# Mutating a nanobody against a bacterial carrier domain

The target was a carrier domain-containing protein from Pseudomonadota. Its site was an acidic patch of loops and neighbouring helices.

Target sequence: MSARELWLKQALSELLEVDAAQISVTQTFAEQGVDSLIGLRLTRKLEDALGVEVDLEWLFDHPSIHALAQFLDSRFGALDATPSRMDHQRRIDA

Starting nanobody: EVQLVESGGGVVQPGGSLRLSCVASRIILGLVIVAWYRQTPGNQRDWLATISRSGGTMYADSVKGRFTVSRDNAKNTVYLQMNSLRPEDTALYYCRDLKNGYWGQGTLVTVSS

Predicted complex (target, then binder):
């Protein structure tokens, strides 16, 4: 599991109020109960972490943690293997 | 002890309708995320629909427009209204509490002429 996937898993665990062990990185956001409200809150957490505007449509185009993590890594560079959070100190411009 | 109990399954002709119920003991279903799944012999359980705590609903493409998930908090019950049923909808149907991971025991739906 990539560092980006782990970050997203923990973020959804907080937003859904569900133990991280119950969060799947491959099942869709919709299956797991991510409605429009939770989706918007996730984009806000990403905006705070990345320091850039995040489009809600990214969640529709990449509808699982795995797919979204791949997109984010392709656009912003992969997080390193250190146990760190996504933050704008670690941003890699594409 | 926590139990989820599905009911409302039965035999129906193609094009017919059924309403399934999911009732819980010792869990308030309005405070959790509830999903419906179905399973045929030898296959994994397939996701059908989810209702969030706020009442938002999501559907798998295979059932969108035919199935509707809803909740009645006064009765501590989640429903799955199934319309325009087809033979491929024949399966054992489960509700699941996604917050705590609990499964019901299932209710059988058979769609046959």
């Amino acid at each position: 599991m990539s560092a980006r996937e782990l970050w997203l898993k923990q973020a959804l665990s907080e937003l859904l109020e569900v133990d991280a062990a119950q969060i799947s990185v491959t099942q869709t956001f919709a299956e797991q109960g991510v409605d429009s409200l939770i989706g918007l809150r996730l984009t806000r957490k990403l905006e705070d972490a990345l320091g850039v505007e995040v489009d809600l449509e990214w969640l529709f185009d990449h509808p699982s943690i795995h797919a979204l993590a791949q997109f984010l890594d392709s656009r912003f560079g992969a997080l390193d293997a250190t146990p760190s959070r996504m933050d704008h100190q670690r941003r890699i411009d594409a | 002890e926590v139990q989820l109990v599905e009911s409302g399954g039965g035999v129906v002709q193609p094009g017919g309708s059924l309403r399934l119920s999911c009732v819980a003991s010792r869990i308030i279903l309005g405070l959790v995320i509830v999903a419906w799944y179905r399973q045929t012999p030898g296959n994994q359980r397939d996701w059908l629909a989810t209702i969030s705590r706020s009442g938002g609903t999501m559907y798998a493409d295979s059932v969108k427009g035919r199935f509707t998930v809803s909740r009645d908090n006064a009765k501590n019950t989640v429903y799955l209204q199934m319309n325009s049923l087809r033979p491929e909808d024949t399966a054992l149907y489960y509700c699941r509490d996604l917050k705590n991971g609990y499964w019901g025991q299932g209710t059988l739906v058979t769609v046959s002429s």

Numbering runs sequentially along each chain, not by an antibody scheme. The binder's CDR2 loop faced target Glu17 and Ala30 through Asp35, while CDR1 and CDR3 reached target Leu16, Val18 and Gln32. All structures and binding effects were computed, and none was tested experimentally. Each round mutated the current lead, the best binder so far.

## Round 1: phenylalanine in place of Met58, arginine in place of Lys99

Binder Met58 lay against target Ala30, Gly33, Val34 and Asp35, and Lys99 against target Val18. The variant ranked far worse. It found no reliable binding pose, although the mutations preserved hydrophobicity and positive charge, respectively.

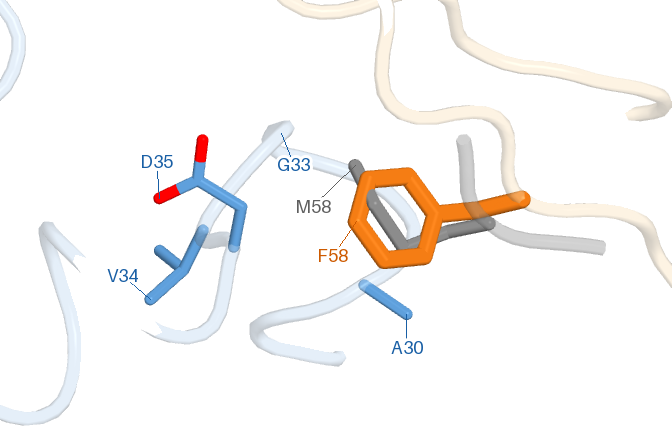
Phenylalanine (orange) in place of Met58 (gray), beside target Ala30, Gly33, Val34 and Asp35 (blue). These views use one predicted model apiece and draw its polar contacts as dashes; the text counts only contacts that most of the models share.

## Round 2: proline in place of Ile33, phenylalanine in place of Met58

Binder Ile33 touched target Leu16, while Met58 covered the patch around target Gly33. The predicted loss was large, with no dependable pose to explain it.

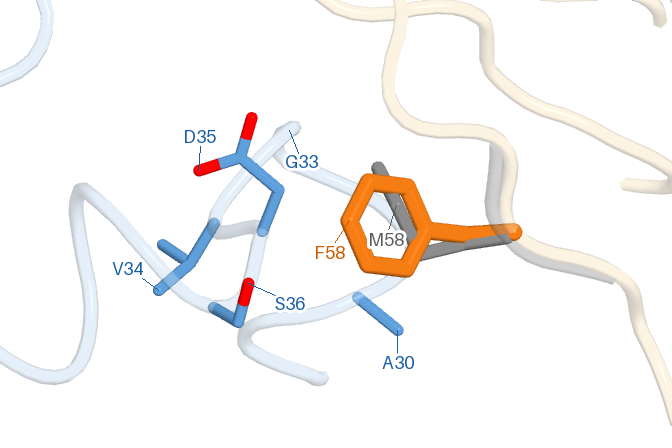
Phenylalanine in place of Met58, overlaid on the lead's pose near target Ala30 and Asp35.

## Round 3: proline in place of Ile33, arginine in place of Lys99

The original side chains met target Leu16 and Val18, respectively. The modelled interface deteriorated sharply, leaving the binder's placement uncertain and neither mutation individually to blame.

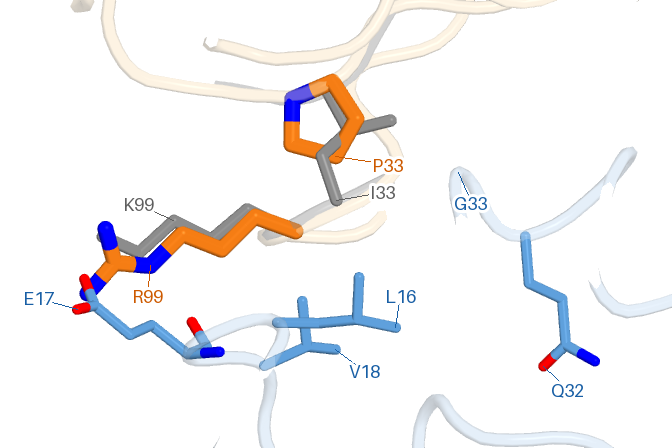
Binder Pro33 and Arg99, overlaid on the lead's pose near target Leu16, Glu17 and Val18.

## Round 4: tyrosine in place of Ser52, asparagine in place of Lys99

Binder Ser52 hydrogen-bonded to target Asp35, and Lys99 rested on target Val18. The predicted effect was strongly negative. No clear pose emerged; tyrosine's ring may have been too bulky for serine's space.

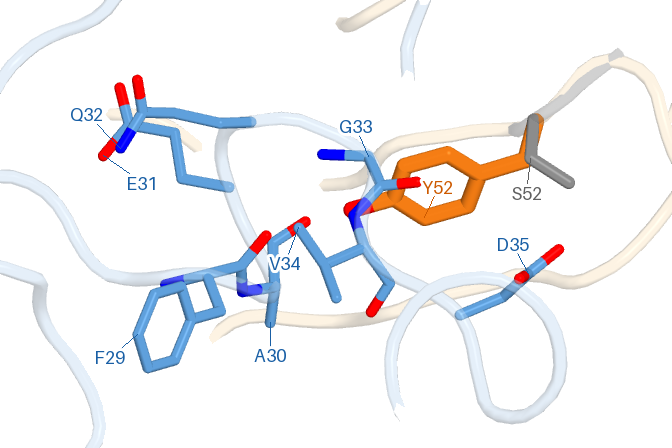
Tyrosine in place of Ser52, overlaid on the lead's pose near target Gly33 and Asp35.

## Round 5: isoleucine in place of Arg53, valine in place of Leu98

Binder Arg53 formed a salt bridge with target Glu17, and Leu98 contacted target Gln32. These mutations were predicted to weaken binding greatly. The pose was unresolved, but losing the charge pair plausibly contributed.

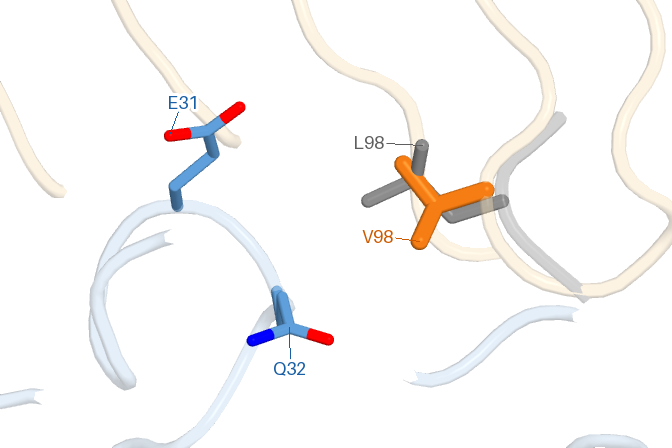
Valine in place of Leu98, beside target Glu31 and Gln32.

## Round 6: leucine in place of Ile33, asparagine in place of Ser54

Binder Ile33 met target Leu16, and Ser54 hydrogen-bonded to target Asp35. A large predicted loss followed, without a trustworthy pose. Asparagine's longer reach may have suited that bond poorly.

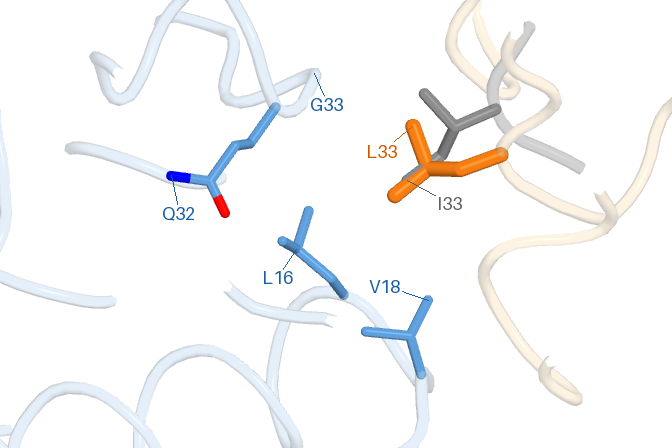
Leucine in place of Ile33, beside target Leu16 and Val18.

## Round 7: leucine in place of both Ile33 and Arg96

Binder Ile33 touched target Leu16, whereas Arg96 had no consistent partner. This design ranked far worse. It could not be placed reliably, so contacts offered no explanation.

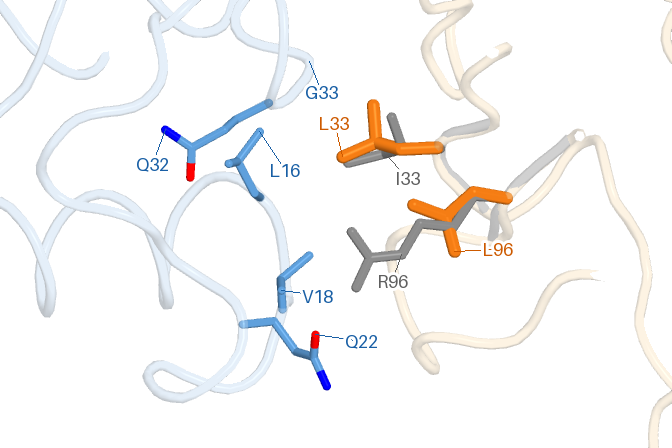
Binder Leu33 and Leu96, overlaid on the lead's pose near target Leu16 and Gln22.

## Round 8: valine in place of Ile33, alanine in place of Ser54

The old residues engaged target Leu16 and Asp35, respectively. The modelled interface deteriorated greatly, and no pose was convincing. Alanine lacks serine's hydrogen-bonding hydroxyl, one possible cause.

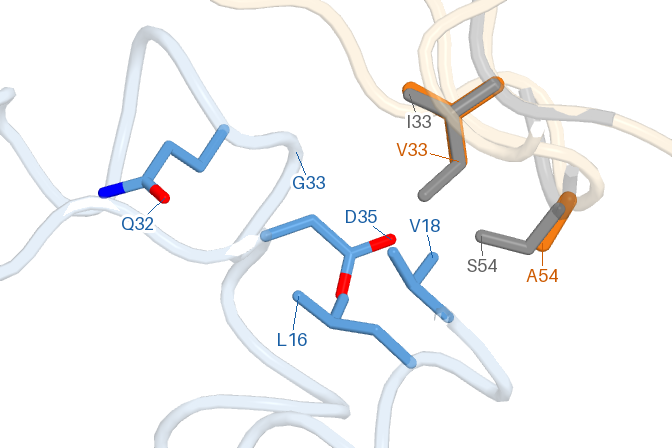
Binder Val33 and Ala54, overlaid on the lead's pose near target Leu16 and Asp35.

## Round 9: phenylalanine in place of Leu98, aspartate in place of Gly101

Binder Leu98 leaned on target Gln32, and Gly101 grazed target Gln22. The predicted loss was large, so the starting design remained the current lead. With the pose uncertain, added bulk or negative charge near an acidic surface could only be suspected.

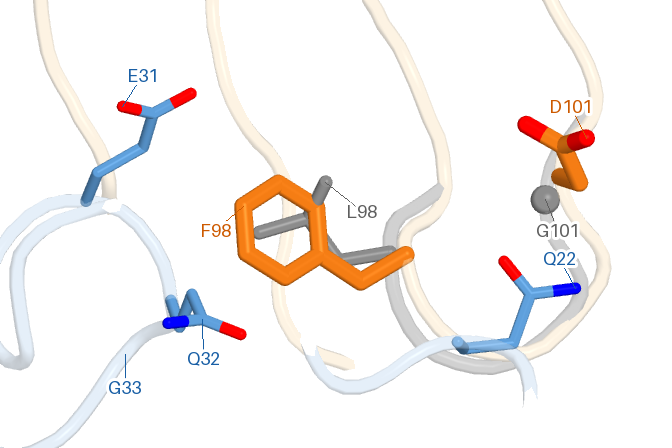
Binder Phe98 and Asp101, overlaid on the lead's pose near target Gln22 and Gln32.

## Round 10: proline in place of Ile33, arginine in place of Asn100

Binder Ile33 contacted target Leu16, and Asn100 only brushed target Gln22. The pair ranked better and became the current lead.

Pro33 now sat against target Val18. Arg100 made a backbone hydrogen bond to target Gln22, and binder Lys99 gained a backbone-to-backbone bond with target Asp19. Extra positive charge may have suited the acidic site. Proline had accompanied predicted losses earlier, suggesting that context mattered, but neither mutation was tried alone.

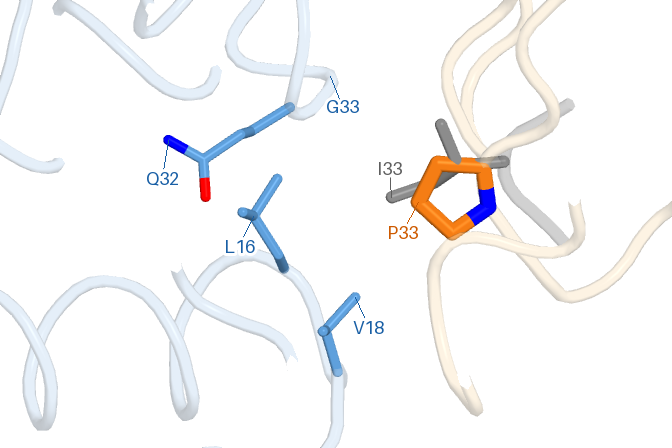
Proline in place of Ile33, beside target Leu16 and Val18.

## Round 11: serine in place of both Leu31 and Lys99

Binder Leu31 had no stable contact; Lys99 touched target Val18 and bonded to target Asp19. The ranking was essentially unchanged, and the current lead stayed. Ser99 lost the packing but kept the backbone bond, suggesting that lysine's side chain was dispensable.

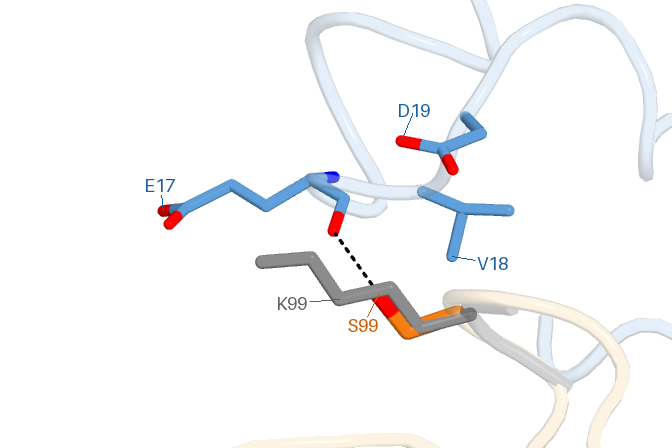
Serine in place of Lys99, beside target Glu17, Val18 and Asp19.

## Round 12: asparagine in place of Thr50, glutamine in place of Ser52

Binder Thr50 hydrogen-bonded to the backbone of target Glu31, and Ser52 to target Asp35. Binding was predicted to weaken sharply. No credible pose remained, perhaps because longer amides could not fit where compact hydroxyls had.

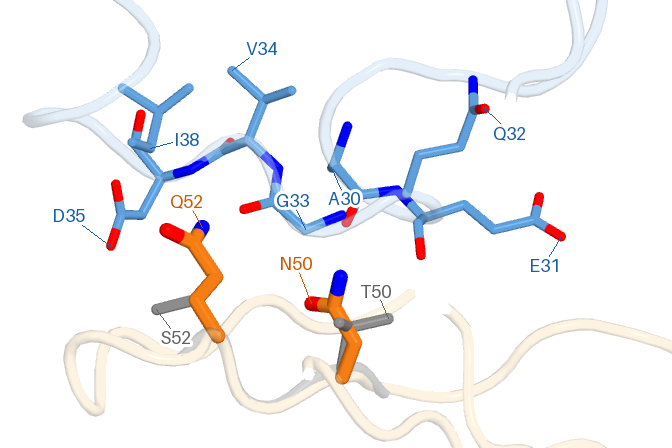
Binder Asn50 and Gln52, overlaid on the lead's pose near target Glu31 and Asp35.

## Round 13: threonine in place of Ile28, phenylalanine in place of Met58

Binder Ile28 had no lasting contact, while Met58 covered target Ala30, Gly33 and Asp35. The modelled interface improved, and both mutations were carried forward.

Phe58 lay against target Ala30, Val34 and Asp35, binder Ser52 gained packing against target Gly33, and Thr28 stayed unengaged. Binder Tyr37 and Trp47 lost some packing, and Arg100 lost its bond. The flat ring may have suited this patch once the round 10 mutations were present, though threonine's share was unknown.

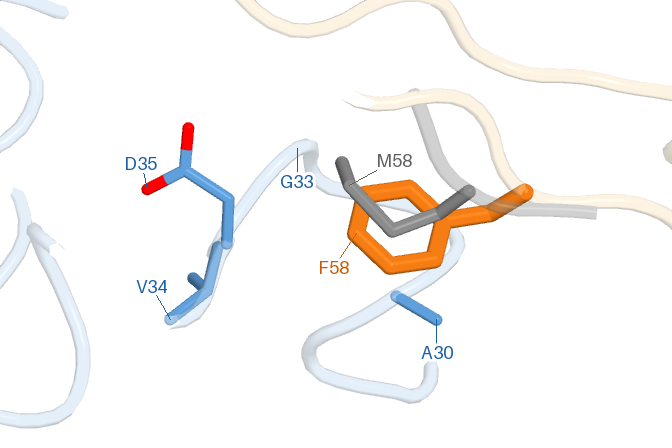
Phenylalanine in place of Met58, beside target Ala30, Val34 and Asp35.

## Round 14: alanine in place of Gly56, arginine in place of Lys99

Binder Gly56 lacked a steady partner. Lys99 touched target Val18 and bonded to the backbones of target Glu17 and Asp19. The predicted effect was positive, making this the current lead.

Arg99 lay along target Glu17 and Val18, keeping the Asp19 bond but not the Glu17 one. Ala56 grazed target Asp35. Binder Arg100 regained its bond to target Gln22, while binder Tyr37 lost its bond to target Glu31. Arginine's broader packing may have helped, but its effect could not be separated from alanine's.

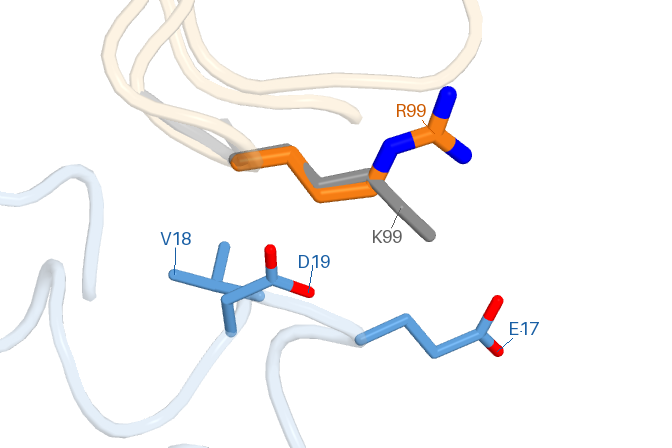
Arginine in place of Lys99, beside target Glu17, Val18 and Asp19.

## Round 15: asparagine in place of Ser52, serine in place of Gly101

Binder Ser52 nestled against target Gly33 and Asp35, hydrogen-bonding to the latter; Gly101 skimmed target Gln22. The variant ranked worse and was set aside.

Asn52 bonded to both target Asp35 and the Gly33 backbone, Ser101 pressed on target Gln22, and other contacts appeared nearby. However, binder Arg96 and Arg100 lost their bonds to Gln22, which may have outweighed the additions.

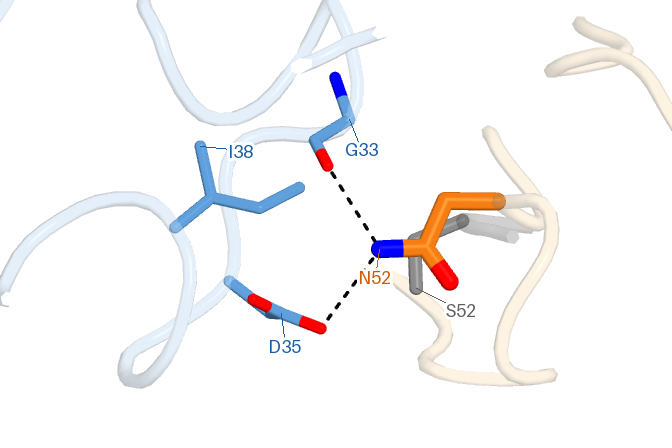
Asparagine in place of Ser52, beside target Gly33, Asp35 and Ile38.

## Round 16: threonine in place of Ser54, glutamate in place of Leu98

Binder Ser54 bonded to target Asp35, and Leu98 rested against target Gln32. The result was a large predicted loss, with no well-defined pose. The acidic site may have repelled glutamate, or threonine's methyl group may have crowded Asp35.

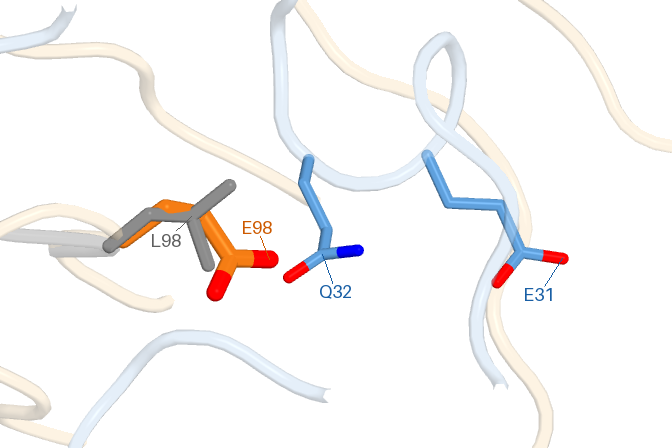
Glutamate in place of Leu98, overlaid on the lead's pose near target Glu31 and Gln32.

## The final design and what the target wants

The round 14 design was best overall. It ranked far better than the start, with moderate confidence in its predicted interface, and carried Thr28, Pro33, Ala56, Phe58, Arg99 and Arg100.

Final sequence: EVQLVESGGGVVQPGGSLRLSCVASRITLGLVPVAWYRQTPGNQRDWLATISRSGATFYADSVKGRFTVSRDNAKNTVYLQMNSLRPEDTALYYCRDLRRGYWGQGTLVTVSS

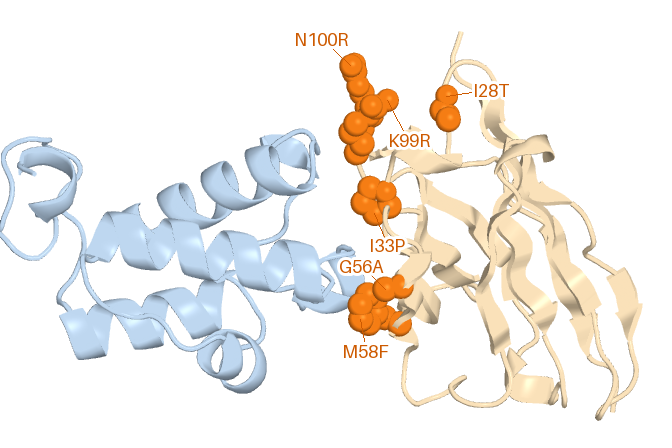
The final complex, with the target pale blue, the binder pale orange and mutated side chains as orange spheres.

The predictions favored small hydroxyl side chains at binder positions 50, 52 and 54, bonding to target Glu31 and Asp35, and a positive Arg53 opposite target Glu17. For packing, they favored binder Pro33 on target Val18, Phe58 on target Ala30 and Asp35, and Leu98 on target Gln32. In CDR3, Arg96 and Arg100 held target Gln22, while Arg99 paired with the backbone of target Asp19, a bond that lysine and serine also made.

The predictions disfavored variants that enlarged or removed the hydroxyl side chains, replaced Arg53 or Leu98, or added acidic residues to CDR3. Because mutations came in pairs, these preferences remained inferences. Context also mattered: every pairing of Pro33, Phe58 and Arg99 ranked far worse on the starting design, yet the best design contained all three.